# A minibinder along a strand of a Schlafen AlbA-2 domain protein

The starting design was a 68-residue minibinder that laid its first strand alongside a strand of its target, a Schlafen AlbA-2 domain-containing protein from Halobacteria. All structures and effects on binding described here came from computational prediction, and none was measured.

Target sequence: MSWSDEPPEDRLEEPTIREIIERGRSETIEFFPSIPEKEDDLAREACGIGNHKGGVILVGVNSSGEIKDISETDAIFDRVAEILEDLIEPSLRYVMHVYEIDGENFLLIRIKKFSNIPLAMNRRFYLRKSKKSRPIPPSTVRDLFDSKSNDG

Starting design: STIRRRTIVVYRRDGNRLLRYTLIVQDDGYAELRLNGEVIARIPSEEATEERFDELVAEAERRLRERR

Co-folded model of the target and the binder:
């Protein structure tokens, strides 16, 4: 099966959600079975996705695409927001959804493409390539900044 | 099996504050729009889409600005 690297469609209805899970991890899709103990991992991937095309992060879905129920769904929103707001600057643009399948809940974080200057996580710039966000070299940061500022 | 949207949440800055807007689908055929837990609107659950949520949040933000 050959899948596009385009971000998931804006409408997050059931067929699209199933498609996201089936497509698996990519430049625009990341899975976490739970909020990682190392919170930087979540923030880094959100930053990298936002700097690239935008996309989604699923929390409560393992690397195989299996749903792992998240508990205390209200608390998870506040926890995710704390991580993203504390670690990423400027403020990331995102929307969170909770979905349920067969009594199990998972979180989807839609991350909007950032069209201004690059996002930083802990003062480092990251870009999602393939299935991982990597630091951007200083020369690439300069070029990316000049392009976004000058192409205006 | 069916995947159902239960909740949509966005966080919006208002000065030094971070406001939480939540749209929660209830079992009674309606969804509640909440601001920091306080219900500020109700809509039919079949209208509980991200697009409609964005519209409701924008309206709520306009009302907050007008009250200042």
């Amino acid at each position: 099966m050959s899948w596009s690297d385009e971000p998931p469609e804006d409408r997050l209805e059931e067929p699209t959600i199933r498609e996201i899970i089936e497509r698996g991890r990519s430049e625009t899709i990341e899975f976490f079975p739970s909020i990682p103990e190392k919170e930087d991992d979540l923030a880094r991937e959100a930053c990298g996705i936002g700097n690239h095309k935008g996309g989604v992060i699923l929390v409560g879905v393992n690397s195989s695409g299996e749903i792992k129920d998240i508990s205390e769904t209200d608390a998870i929103f506040d926890r995710v927001a704390e991580i993203l707001e504390d670690l990423i600057e400027p403020s990331l643009r995102y929307v969170m959804h909770v979905y349920e399948i067969d009594g199990e809940n998972f979180l989807l974080i839609r991350i909007k493409k950032f069209s201004n200057i690059p996002l930083a996580m802990n003062r480092r710039f990251y870009l999602r390539k393939s299935k991982k966000s990597r630091p951007i070299p200083p020369s690439t940061v300069r070029d990316l900044f000049d392009s976004k500022s000058n192409d205006g | 099996s069916t995947i159902r949207r239960r909740t949509i949440v966005v966080y919006r800055r208002d000065g030094n504050r971070l406001l939480r807007y939540t749209l929660i689908v209830q079992d009674d055929g309606y969804a509640e729009l909440r601001l920091n837990g306080e219900v500020i609107a109700r809509i039919p659950s079949e209208e509980a889409t991200e697009e409609r949520f964005d519209e409701l949040v924008a309206e709520a933000e306009r009302r907050l600005r007008e009250r200042r």

Backbone hydrogen bonds joined the binder's first strand to the target's Met96, Val98 and Glu100. At one end of this pairing, the binder's N-terminal loop lay near the target's Ile17 and Arg18. At the other, side chains from the binder's first and second strands met a target helix bearing Phe77, Asp78, Ala81 and Glu85. The binder's first helix also reached the target, through Glu50 and Glu51.

## The N-terminal loop and the paired strand

The first variant carried Ile3→Asp in the binder's loop. Ile3 had nestled among the target's Glu14, Ile17, Arg18, Tyr99 and Ile101, with a backbone hydrogen bond to Glu14. The replacement was predicted to weaken binding greatly. Asp3 only grazed the target's Glu100, and the binder's Ser1 lost its contacts too. A carboxylate is costly to strip of water and probably could not settle into this largely hydrophobic patch.

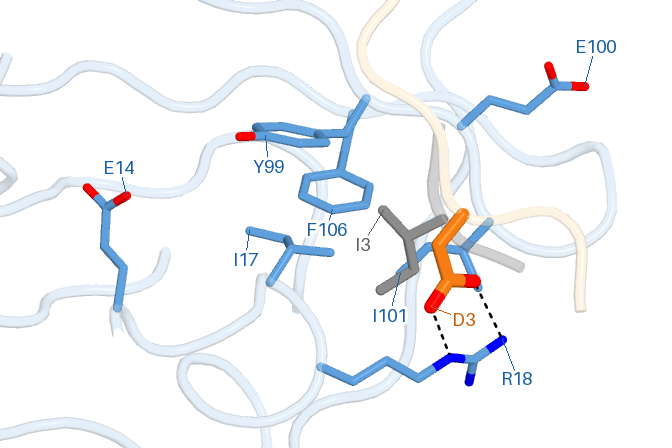
Ile3→Asp near the target's Ile17, Tyr99 and Ile101, with the old side chain gray, the new one orange and target residues blue. The close-ups each come from a single predicted structure, whose polar contacts are dashed; the description keeps to bonds found in a majority of the models.

Tyr11→Ala shortened a first-strand residue that had rested against the target's Phe77, Ala81 and Met96 and hydrogen-bonded to Asp78 and the helix backbone. This variant performed worse in the predictions than the starting design. Ala11 made only a backbone hydrogen bond to the target's Tyr94. Other binder residues found new contacts, but these apparently could not make up for the ring and its hydroxyl.

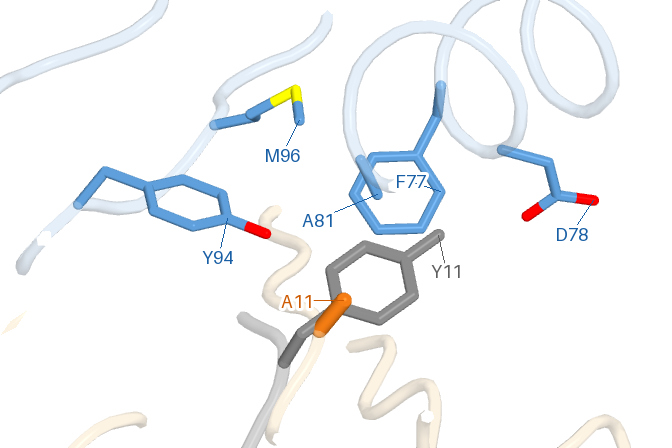
Tyr11→Ala beside the target's Phe77, Asp78, Ala81, Tyr94 and Met96.

Arg4→Asp reversed a charge on the same strand, where the binder's backbone paired with that of the target's Glu100. Carrying it, the binder was predicted to be weaker. The backbone bond survived, so lost contacts did not explain the result. Repulsion between the new carboxylate and Glu100 was a plausible cause.

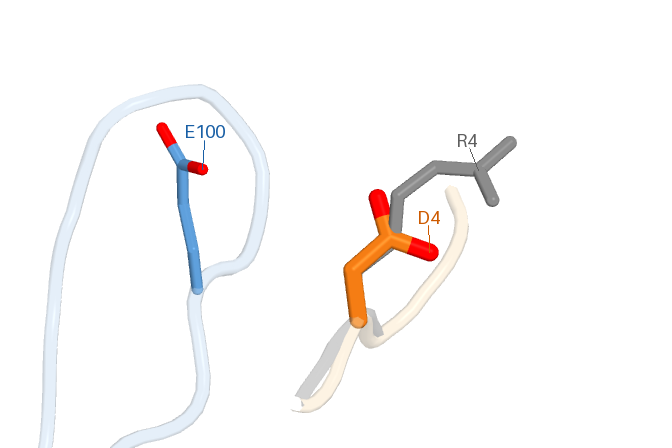
Arg4→Asp opposite the target's Glu100.

Tyr11→Leu put a branched hydrocarbon in place of the ring that lay between the target's Met96 and the Phe77 helix. In the modelled complex, this variant bound far less favorably than the starting design, and it could not be placed reliably on the target. Hydrophobic bulk alone seemed insufficient here, although the contacts did not reveal why leucine fared worse than alanine.

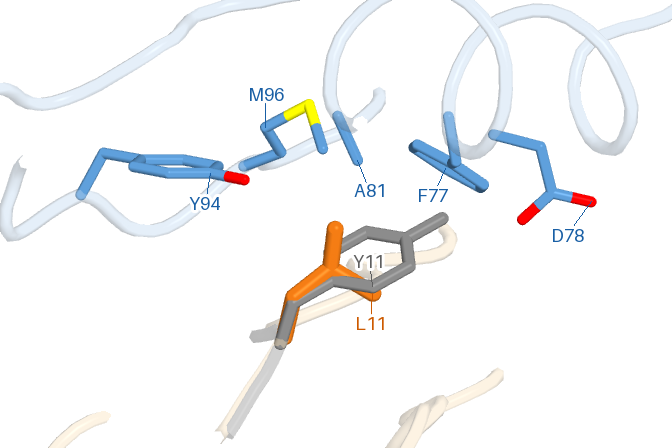
Tyr11→Leu, overlaid on the earlier design's pose, with the target's Phe77, Asp78, Ala81 and Met96.

## The second strand and the loop

Leu18→Ile reshaped a side chain on the binder's second strand that had leaned on the target's Glu85. Its predicted influence on binding was about neutral, and it was not kept. Ile18 made no lasting contact with the target, and some polar contacts shifted elsewhere. The touch on Glu85 was probably worth little.

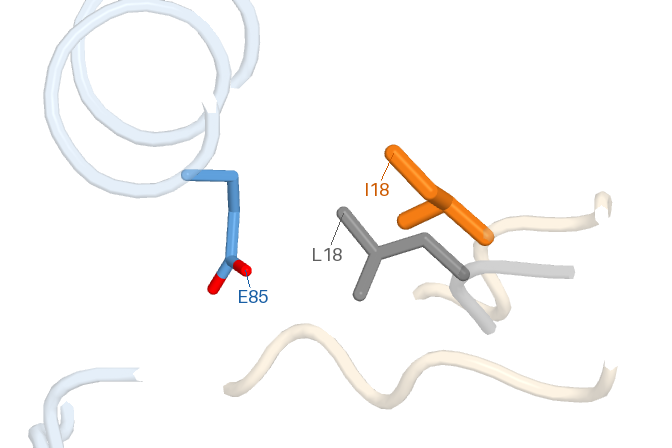
Leu18→Ile next to the target's Glu85.

Thr2→Val exchanged a hydroxyl for a methyl group in the binder's loop, where threonine had only brushed the target's Glu14, Arg18 and Glu100 to Asp102. Predicted affinity was essentially unaltered, and threonine stayed. Valine made similarly faint contact, as might be expected of a side chain of nearly the same shape in a loosely engaged position.

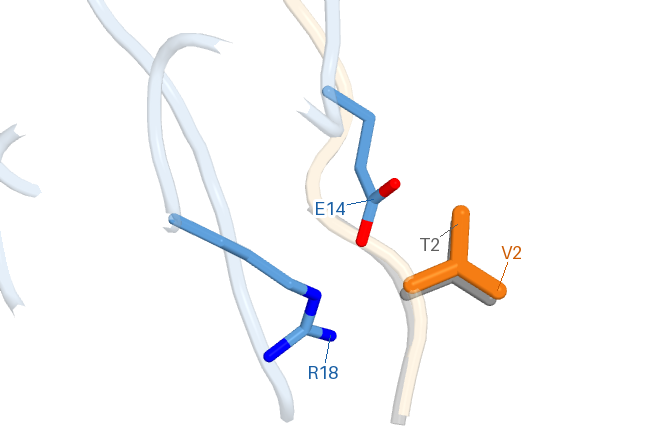
Thr2→Val near the target's Glu14 and Arg18.

Arg20→Leu removed a positive charge from the binder's second strand, where arginine had formed a salt bridge with the target's Asp78. The replacement sharply weakened predicted binding, and no dependable bound arrangement emerged. Leucine cannot pair with a carboxylate, which suggested that the bridge helped anchor this end of the binder.

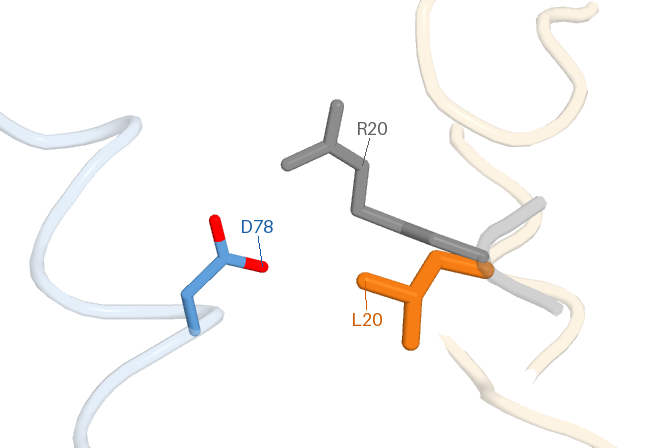
Arg20→Leu, overlaid on the earlier design's pose, with the target's Asp78.

Ile3→Val trimmed one carbon from the loop residue seated among the target's Glu14, Ile17, Arg18, Tyr99 and Ile101. The variant was predicted to outperform the starting design and became the best design so far. Val3 touched the same residues, though without the backbone bond to Glu14, while the binder's Arg5 and Val10 gained packing against the target's His97 and Val95. The smaller side chain, still hydrophobic as aspartate had not been, perhaps let the adjoining strand settle more closely.

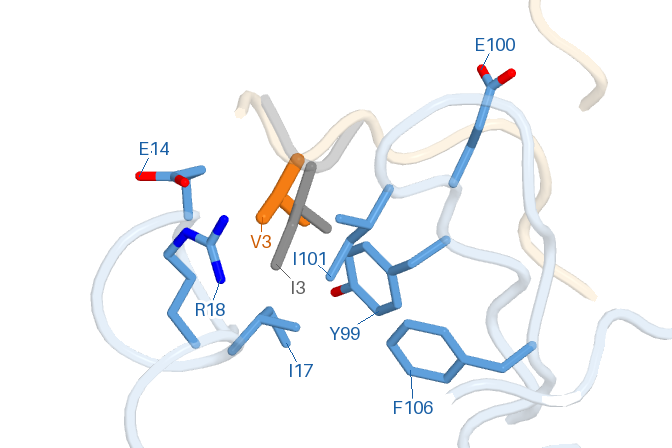
Ile3→Val among the target's Glu14, Ile17, Arg18, Tyr99 and Ile101.

## The paired strand, the helix and the chain's tip

With Val3 in place, Thr7→Ala altered the middle of the binder's first strand. Thr7 had hydrogen-bonded to the target's Glu72, lain against Phe77 and Val98, and paired with the Val98 backbone. With alanine, the binder was predicted to be much weaker than the best design so far, and its position on the target became uncertain. Threonine offers a hydroxyl, a methyl group and a preference for strands, and losing any of these could have mattered.

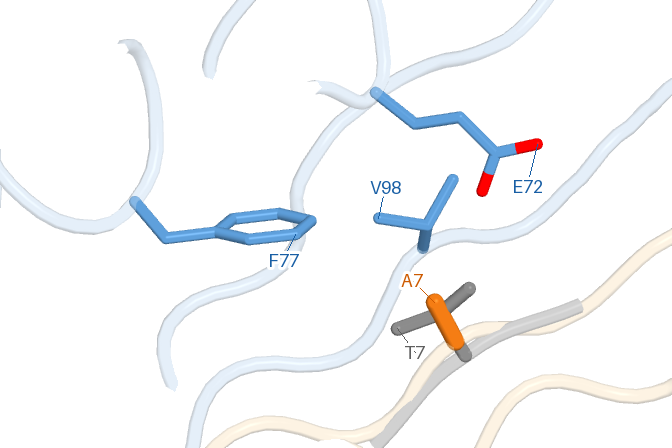
Thr7→Ala, overlaid on the earlier design's pose, with the target's Glu72, Phe77 and Val98.

Glu51→Ala removed a charge from the binder's first helix, at a residue that by then only skimmed the target's Arg11. In the model, the variant bound about as favorably as the best design so far and was set aside. Ala51 remained marginal, while the binder's neighboring Glu50 formed a salt bridge with Arg11 and may have covered any loss.

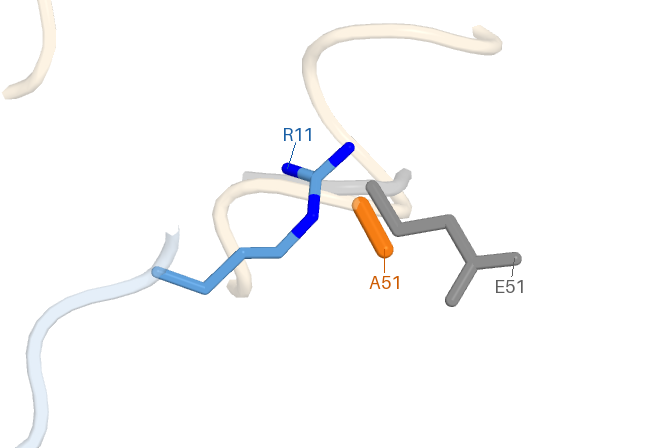
Glu51→Ala near the target's Arg11.

Arg6→Lys exchanged one basic residue for another on the binder's first strand. Arg6 had lain against the target's Glu72 and Glu100, with a salt bridge to Glu72 and a backbone bond to Val98. The computed effect on binding was roughly neutral, so arginine remained. Lys6 preserved those contacts and added a hydrogen bond to the target's Asn105. Either long, positive side chain appeared to suit these glutamates.

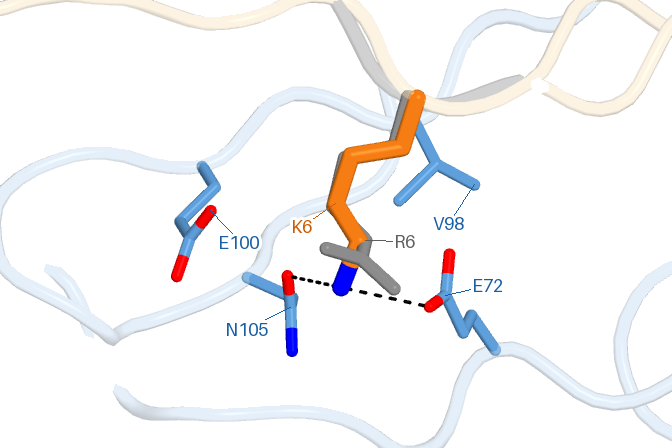
Arg6→Lys among the target's Glu72, Val98, Glu100 and Asn105.

Ser1→Trp placed a large ring at the binder's N-terminus, where serine had hydrogen-bonded to the target's Arg18. Predicted affinity stayed about level, and the replacement was not adopted. Trp1 made a backbone bond to Arg18 and lay across Arg18 and Ile101, but the binder's Val3 lost its own touch on Arg18. The ring seemed to trade one contact for another.

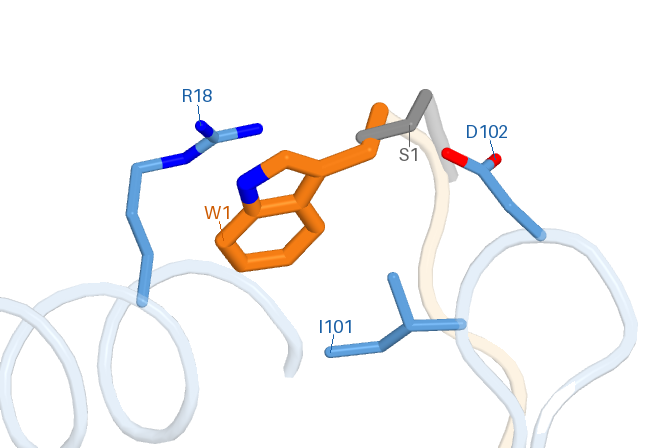
Ser1→Trp beside the target's Arg18, Ile101 and Asp102.

## Across both strands and the loop

Arg20→Ile introduced a β-branched hydrocarbon into the binder's second strand. In the best design so far, Arg20 lay against the target's Asp74 and formed salt bridges with both Asp74 and Asp78. The replacement was predicted to weaken binding severely, leaving no trustworthy model of the complex. Isoleucine suits strands well, but like leucine it presumably offered nothing to an acidic surface.

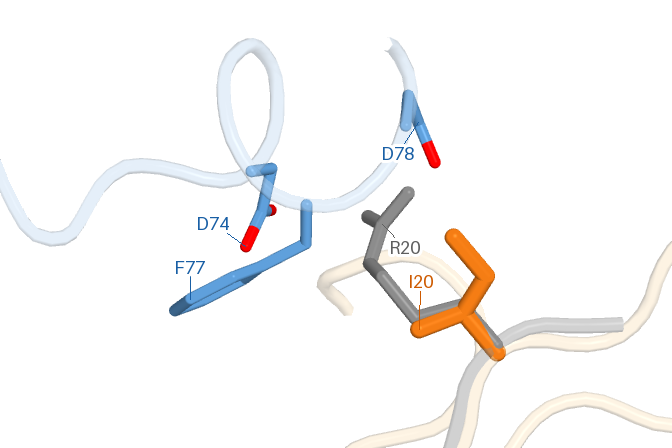
Arg20→Ile, overlaid on the earlier design's pose, with the target's Asp74, Phe77 and Asp78.

Arg5→Glu reversed the charge of a first-strand binder residue that rested on the target's His97 and Tyr99. The variant performed on par with the best design so far in the predictions and was not kept. Glu5 still lay against Tyr99 and formed a hydrogen bond with His97. Tolerance of either sign suggested that this site did not depend on a particular charge.

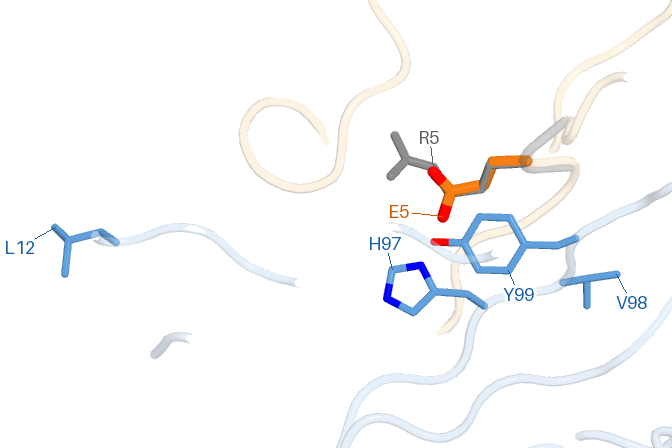
Arg5→Glu facing the target's His97 and Tyr99.

Thr2→Trp greatly enlarged a binder loop residue that had made only glancing contact with the target's Glu14 and Glu100 to Asp102. Carrying it, the binder was expected to be weaker than the best design so far. Trp2 hydrogen-bonded to the target's Asp102 through its backbone, but the ring found no steady packing. The contacts did not account for the decline, though bulk may have disturbed a loop that had accepted the smaller valine.

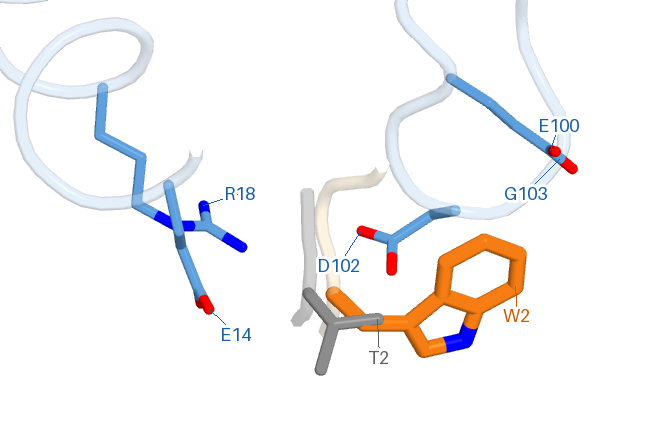
Thr2→Trp near the target's Glu14, Arg18, Glu100 and Asp102.

Arg20→His set an imidazole where the binder's arginine had bridged the target's Asp74 and Asp78. The variant was computed to bind far less favorably than the best design so far, with no convincing placement on the target. Histidine is polar, but shorter than arginine and mostly uncharged at neutral pH. Together with leucine and isoleucine, it pointed to a need for positive charge, long reach or both.

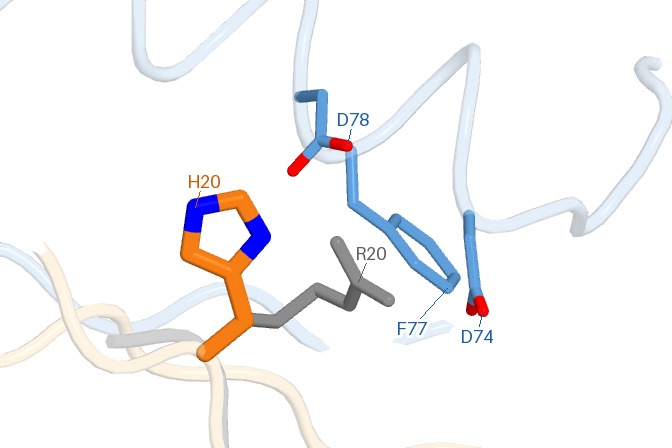
Arg20→His, overlaid on the earlier design's pose, with the target's Asp74, Phe77 and Asp78.

Arg5→Leu made the binder residue lying on the target's His97 and Tyr99 purely hydrophobic. The replacement favored predicted binding, and this variant, which retained Val3, became the best design so far. Leu5 touched the same rings, so the gain did not come from new partners. Leucine probably covered them without the cost of partly burying a charge, a cost that arginine and glutamate would both have paid.

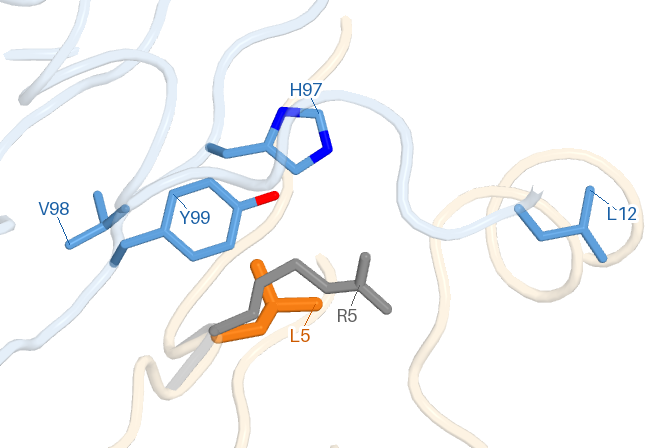
Arg5→Leu facing the target's His97 and Tyr99.

With Val3 and Leu5 in place, Tyr11→Thr substituted a short hydroxyl-bearing side chain on the binder's first strand. Tyrosine still contacted the target's Phe77, Ala81 and Met96 and hydrogen-bonded to Asp78 and the helix backbone. Predicted affinity was compromised, and tyrosine was retained. Thr11 touched only Ala81, while the binder's Val9 picked up contact with Met96. Like alanine and leucine, threonine apparently could not both fill this space and deliver a hydroxyl to the helix.

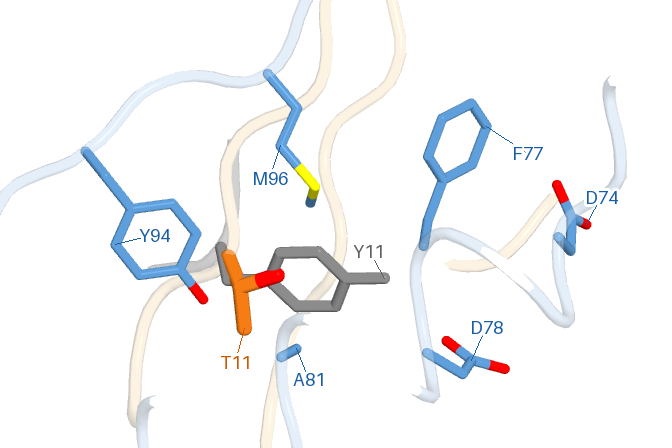
Tyr11→Thr beside the target's Phe77, Asp78, Ala81 and Met96.

## The whole interface

The best design overall carried Ile3→Val and Arg5→Leu. It was predicted to bind better than the starting design, and its interface was modelled with confidence.

Final design: STVRLRTIVVYRRDGNRLLRYTLIVQDDGYAELRLNGEVIARIPSEEATEERFDELVAEAERRLRERR

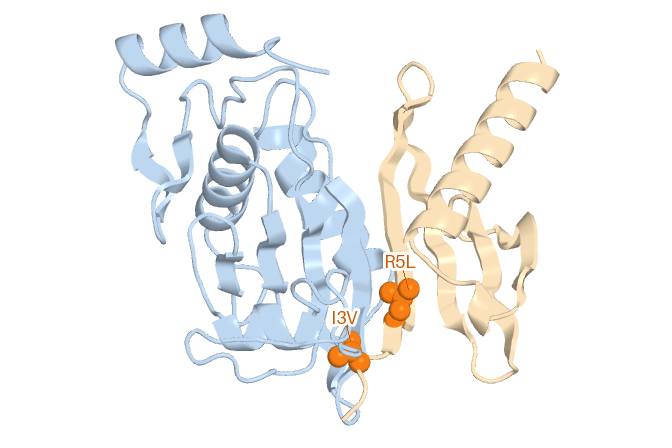
The final complex, with the target pale blue, the binder pale orange and the side chains that differ from the start as orange spheres.

## What the target asks of a binder

The predictions favored a binder strand paired with the target's Met96 to Glu100, with demanding side-chain sites around the target's Phe77. The binder's Thr7 met Phe77, Val98 and Glu72, its Tyr11 combined aromatic packing with hydrogen bonds to the helix, and its Arg20 reached Asp74 and Asp78. Every replacement tried at these positions lowered predicted binding, so shortening them or removing their polar groups appeared best avoided.

Toward the binder's N-terminus, the predictions favored modest hydrophobic side chains: valine at position 3, against the target's Ile17, Tyr99 and Ile101, and leucine at position 5, over His97 and Tyr99. Arginine and lysine served equally at position 6, beside the target's Glu72 and Glu100. Aspartate at binder position 3 or 4 and tryptophan at position 2 were disfavored. Positions 1, 18 and 51 each tolerated the one replacement tried, with no predicted gain.